The target is an FeS cluster biogenesis domain-containing protein from the Terrabacteria group: MIWGVKLITITETAAGKLKGILDEEGQPEAALRVIVVPSGQGAQYMLALEDAPKSDDLVLSENGVRVVVDTDSLPLLDGAEIDYADSLDRSGFVISNPNIAPTGGGCACGGNCGCGAAH

The starting binder is an antibody Fv: VH: QVQLVQSGAEVKKPGASVKVSCKASGYGFTYSYINWMRQAPGQGLEWMGWIFGETGRTTYADKFQGRVTFTLDTSISTAYMELSRLRSDDTAVYYCARGDPRLILNPGVLVIWGQGTLVTVSS VL: DVVMTQSPLSLPVTLGQPASISCRSSQSLLNGNGNSELHWYLQKPGQSPQLLIYLASYRASGVPDRFSGSGSGTDFTLKISRVEAEDVGVYYCMQTLQSPYTFGQGTKLEIK

Binder residues carry H: or L: for the heavy or light chain and are numbered sequentially along each; target residues have no prefix. In the starting complex, CDR-H3 lies on a hydrophobic strand surface formed by Leu32, Tyr45, Met46, Leu47 and Phe93. CDR-H1 meets the helix bearing Glu24 and Glu25, CDR-L1 pairs with the Tyr45 backbone, and both chains reach the loop around Arg90. All structures and binding changes are computed predictions, not measurements. Each round modifies the template, the best design so far.

## Round 1: H:Gly28Ser

H:Gly28 in CDR-H1 only grazes Glu24. What H:Gly28Ser produces is much weaker predicted binding, and the template stands. The variant cannot be placed reliably on the target, so its contacts are unknown. The loop may need a backbone conformation that glycine adopts most easily.

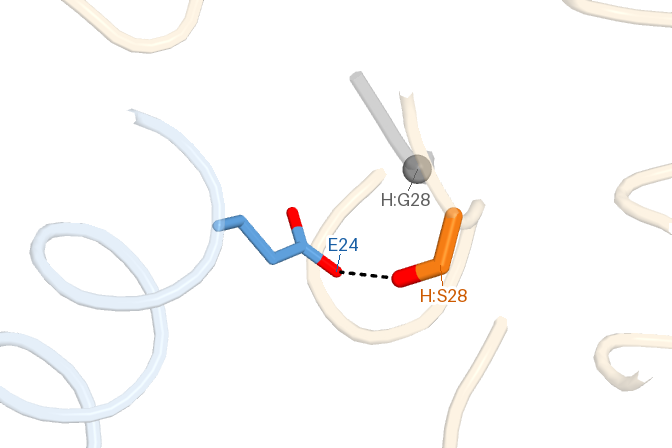
H:Gly28Ser beside Glu24, with the old residue gray, the new side chain orange and the target blue. These views use one predicted model apiece and draw its polar contacts as dashes; the description keeps to bonds found in a majority of the models.

## Round 2: L:Asn35Trp

L:Asn35 in CDR-L1 rests against Gln44 and hydrogen-bonds to the Tyr45 backbone. L:Asn35Trp reads as a loss for modelled binding and is dropped. No dependable pose emerges. The bulky indole probably cannot reproduce a small amide's hydrogen bond at this strand.

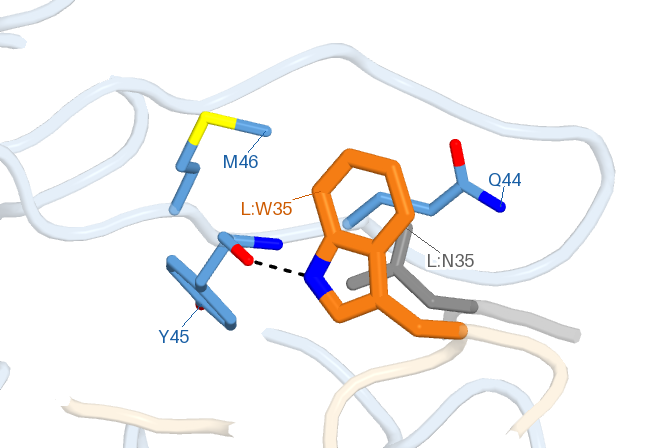
L:Asn35Trp near Gln44, Tyr45 and Met46.

## Round 3: H:Leu105Met + L:Gly32Ser

H:Leu105 in CDR-H3 lies against Tyr45, Met46, Leu47 and Phe93, while L:Gly32 in CDR-L1 skims the target's tail between Pro102 and Ala108. The takeaway for H:Leu105Met + L:Gly32Ser is that predicted binding improves, and both enter the template.

H:Met105 keeps the leucine's partners except Phe93. L:Ser32 lightly meets Val94 and Ile95, and neighbouring L:Asn33 gains a hydrogen bond to the Ile95 backbone. A more flexible hydrophobic side chain or a reseated CDR-L1 could be responsible; this round cannot separate them.

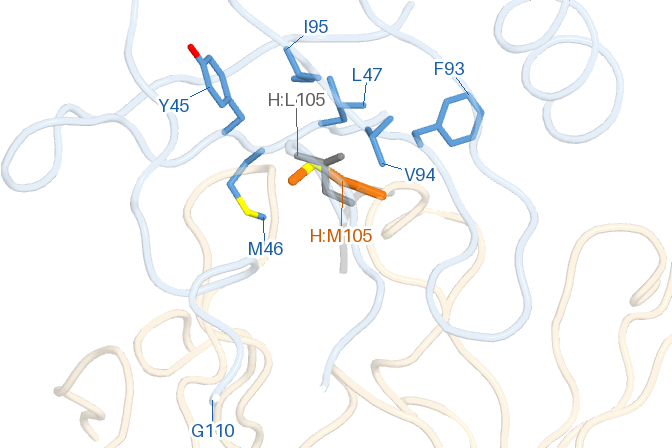
H:Leu105Met with Tyr45, Met46, Leu47 and Phe93 to Ile95.

## Round 4: L:Ser99Thr

L:Ser99 in CDR-L3 has marginal contact with Asp89. With L:Ser99Thr, computed binding essentially stays put, and the template keeps serine. Threonine is just as peripheral, so its extra methyl group probably has little to cover. A new hydrogen bond from H:Arg57 to Ser91 brings no evident benefit.

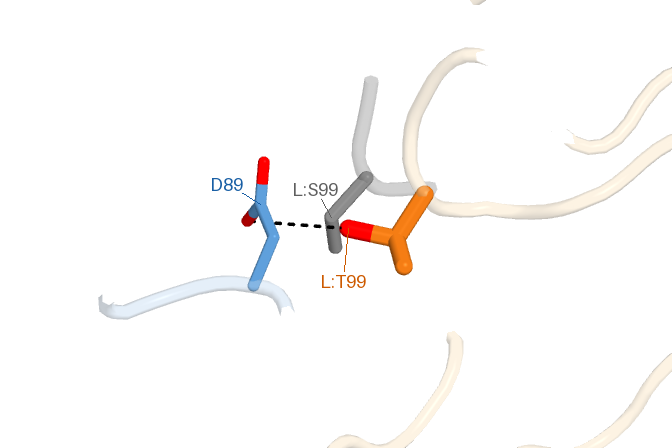
L:Ser99Thr beside Asp89.

## Round 5: H:Phe29Arg

H:Phe29 in CDR-H1 hardly reaches Glu24. Under H:Phe29Arg, predicted binding is far worse, and the replacement is discarded. There is no reliable pose to inspect. Phenylalanine here usually points into the antibody and supports the loop, a role that a charged side chain would likely fill poorly.

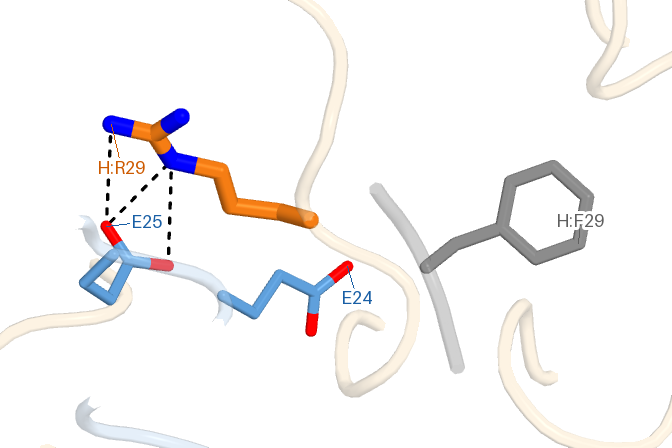
H:Phe29Arg near Glu24 and Glu25.

## Round 6: L:Asn33Gln

L:Asn33 in CDR-L1 pairs backbone to backbone with Tyr45, touches Val94 and hydrogen-bonds to the Ile95 backbone. L:Asn33Gln produces tighter predicted binding and joins the template.

Glutamine retains these interactions and adds packing against Ile95, while L:Leu30 gains contact with Thr103. The extra methylene plausibly covers more of the hydrophobic strand while leaving the amide free to bond.

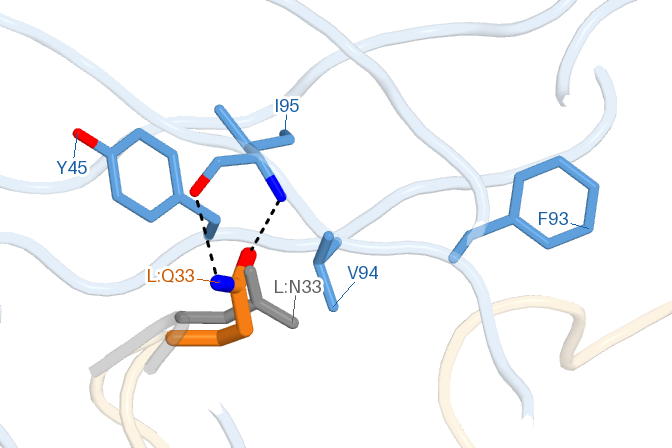
L:Asn33Gln with Tyr45, Phe93, Val94 and Ile95.

## Round 7: H:Tyr27Lys + H:Arg102Phe

H:Tyr27 in CDR-H1 brushes Glu24 and Glu25; H:Arg102 in CDR-H3 hydrogen-bonds to Gln27 and leans on Leu49. H:Tyr27Lys + H:Arg102Phe amounts to a loss for computed binding, and neither is kept.

The lysine packs against Glu25 and bonds to its backbone, and the phenylalanine reaches Leu18, Ile21, Leu22, Leu32 and Leu49. The pose shifts, however. Although other contacts form, H:Tyr31, H:Tyr33 and H:Pro101 lose their packing against Glu24, Arg90 and Glu25, respectively. The rearrangement may cost more than the new hydrophobic contact returns, but neither replacement can be blamed alone.

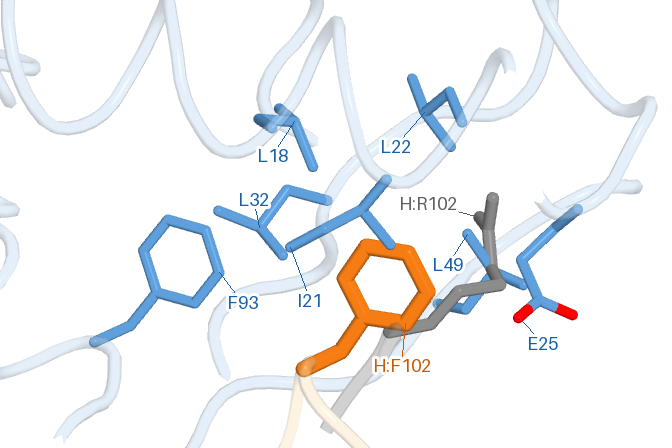
H:Arg102Phe among Leu18, Ile21, Leu22, Leu32 and Leu49, with the old binder superimposed on the new pose.

## Round 8: H:Gly108Tyr

H:Gly108 in CDR-H3 makes only glancing contact with Arg90. The finding for H:Gly108Tyr is that modelled binding improves, making this the new template.

The tyrosine lies against Arg90 and hydrogen-bonds to the Ser91 backbone, and H:Met105 now reaches Phe93. Arg90 gives up its packing with H:Tyr33 and H:Pro107 and its hydrogen bond with L:Tyr101. The exchange probably pays because an aromatic ring suits arginine's flat, charged group, while the hydroxyl can anchor the adjacent backbone.

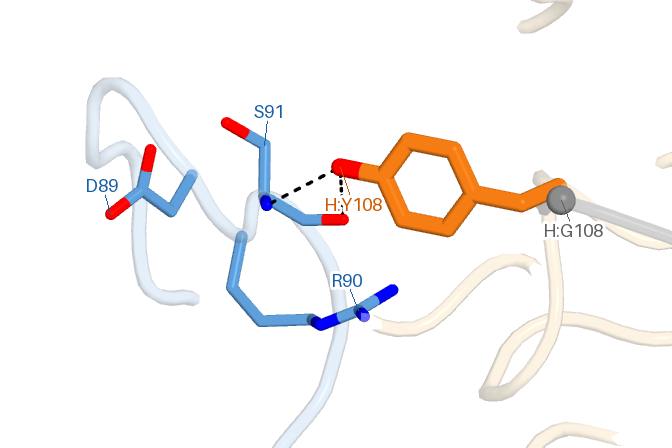
H:Gly108Tyr with Asp89, Arg90 and Ser91.

## Round 9: H:Phe29Arg

In the updated template, H:Phe29 still only grazes Glu24. With H:Phe29Arg, predicted binding goes down, so phenylalanine stays. The arginine forms no salt bridge with Glu24, and H:Met105 loses Phe93. As in round 5, poorer support for CDR-H1 is a plausible cause.

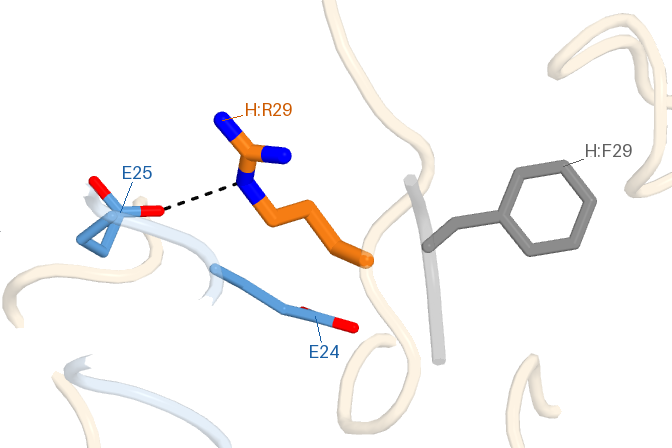
H:Phe29Arg in the updated template, near Glu24 and Glu25.

## Round 10: L:Asn31Leu

L:Asn31 in CDR-L1 lightly touches Thr103 and Gly104. Under L:Asn31Leu, computed binding is much worse, and the template is unchanged.

The leucine backbone bonds to Thr103, and contacts appear at Leu49 and Met46, but L:Gln33 loses both its Tyr45 backbone pairing and its Val94 packing. Asparagine may therefore serve mainly to shape the loop, through polar interactions unavailable to leucine.

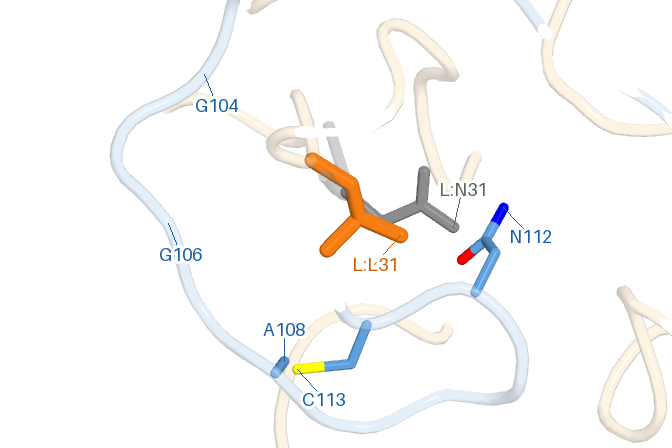
L:Asn31Leu with Gly104, Gly106, Ala108, Asn112 and Cys113.

## Round 11: L:Tyr58Val

L:Tyr58 in CDR-L2 rests on Met46. What L:Tyr58Val produces is nearly unaltered predicted binding, and it is not adopted. The shorter valine scarcely reaches Met46, and L:Leu55 also loses its packing there, while H:Arg57 gains a bond to the Ser87 backbone. Coverage of Met46 by CDR-L2 appears to matter little.

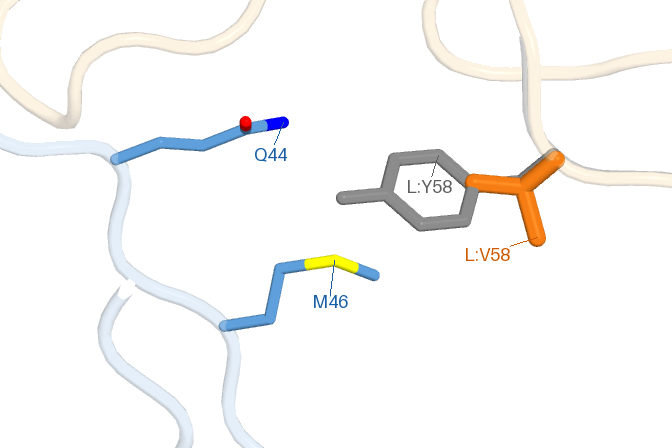
L:Tyr58Val beside Gln44 and Met46.

## Round 12: L:Gly34Ser

The backbone of L:Gly34 in CDR-L1 hydrogen-bonds to Thr103. L:Gly34Ser registers as a large loss for modelled binding and is set aside.

Serine lacks that bond and merely skims Gly105. Both L:Gln33 and L:Asn35 lose their hydrogen bonds to the Tyr45 backbone, and H:Tyr31 no longer packs against Glu24. Glycine probably permits the turn that aligns its neighbours with the target strand.

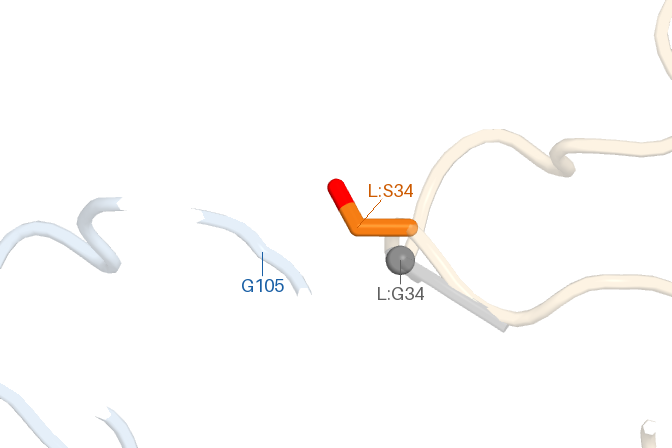
L:Gly34Ser near Gly105, with the old binder superimposed on the new pose.

## Round 13: L:Asn31Asp + L:Gln33Asn

L:Asn31 brushes Thr103 and Gly104, while L:Gln33 bonds to the Tyr45 and Ile95 backbones and covers Val94 and Ile95. The takeaway for L:Asn31Asp + L:Gln33Asn is that predicted binding deteriorates; the template stands.

The aspartate approaches Arg90 without forming a salt bridge. L:Asn33 keeps the backbone bonds and adds another to Phe93, but the Val94 and Ile95 packing disappears, and H:Met105 loses Phe93. This fits the advantage of glutamine's length inferred in round 6, although the new charge may also contribute.

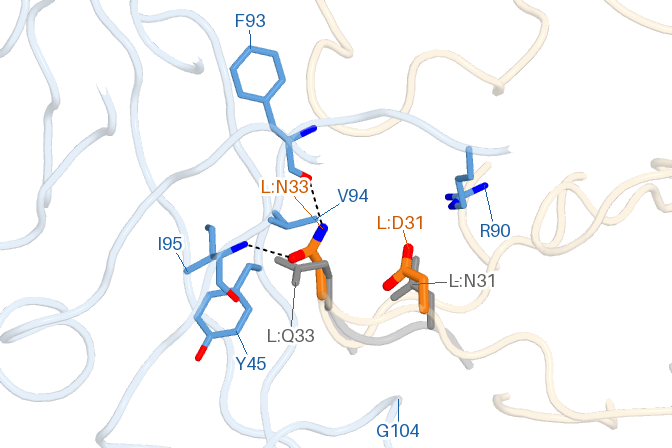
L:Asn31Asp + L:Gln33Asn with Tyr45, Arg90, Phe93 to Ile95 and Gly104.

## Round 14: H:Met105Leu

H:Met105 contacts Tyr45, Met46, Leu47 and Phe93. With H:Met105Leu, which restores the starting residue, computed binding goes down sharply, so methionine is retained.

Leucine touches the same residues, so its direct contacts do not explain the result. Elsewhere, H:Tyr108 loses its Ser91 bond and L:Gln33 its Val94 packing, although L:Tyr54 regains Met46 and L:Tyr101 regains Arg90. Unbranched methionine may let the surrounding loops seat better, at least in this template.

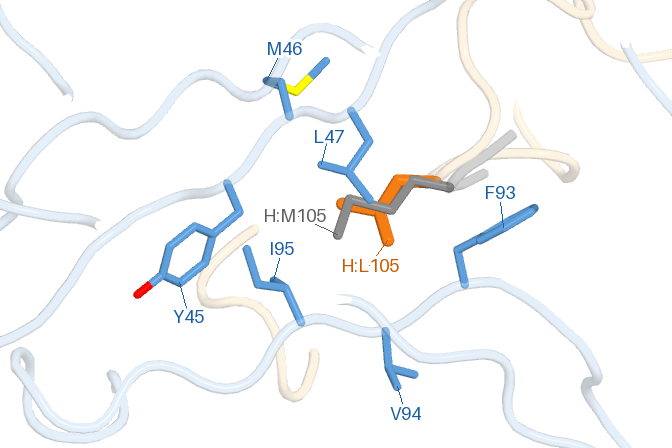
H:Met105Leu with Tyr45, Met46, Leu47 and Phe93 to Ile95.

## The resulting design

The best design carries H:Leu105Met + H:Gly108Tyr + L:Gly32Ser + L:Asn33Gln: VH: QVQLVQSGAEVKKPGASVKVSCKASGYGFTYSYINWMRQAPGQGLEWMGWIFGETGRTTYADKFQGRVTFTLDTSISTAYMELSRLRSDDTAVYYCARGDPRLIMNPYVLVIWGQGTLVTVSS VL: DVVMTQSPLSLPVTLGQPASISCRSSQSLLNSQGNSELHWYLQKPGQSPQLLIYLASYRASGVPDRFSGSGSGTDFTLKISRVEAEDVGVYYCMQTLQSPYTFGQGTKLEIK

Its predicted binding is far better than that of the start, with moderate confidence in the modelled interface.

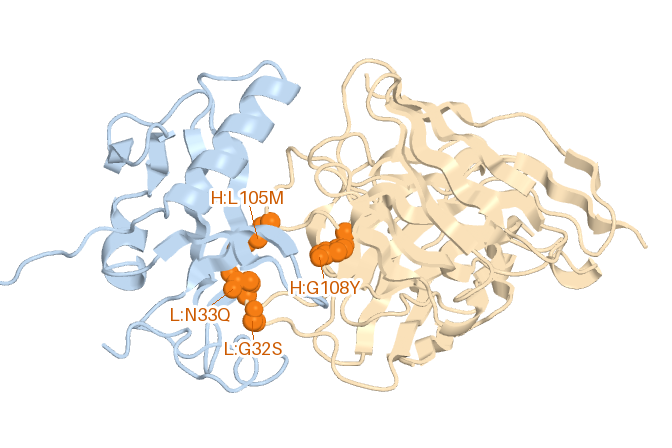
The final complex, with the target pale blue, the binder pale orange and the replaced side chains as orange spheres.

## What the target wants

The predictions favor a hydrophobic CDR-H3 tip on the Leu47 and Phe93 surface, with H:Ile104 beside a flexible H:Met105, and an aromatic hydrogen-bonding residue, H:Tyr108, at Arg90 and Ser91. In CDR-L1 they favor a long amide, L:Gln33, over Val94 and Ile95, with L:Asn31, L:Gly34 and L:Asn35 preserving the bonds to the Tyr45 backbone. The separate value of L:Ser32 is unknown. Polar contacts ring this core, including the untested salt bridges of H:Glu54 with Lys17, H:Arg57 with Asp86 and L:Glu37 with Arg90.

L:Tyr58 and L:Ser99 appear tolerant of the replacements tried. The predictions disfavor serine in place of H:Gly28 or L:Gly34, arginine in place of H:Phe29, leucine in place of H:Met105, and hydrophobic bulk at L:Asn31 or L:Asn35. Residues that hardly touch the target still call for care, because they may shape the loops that carry the interface.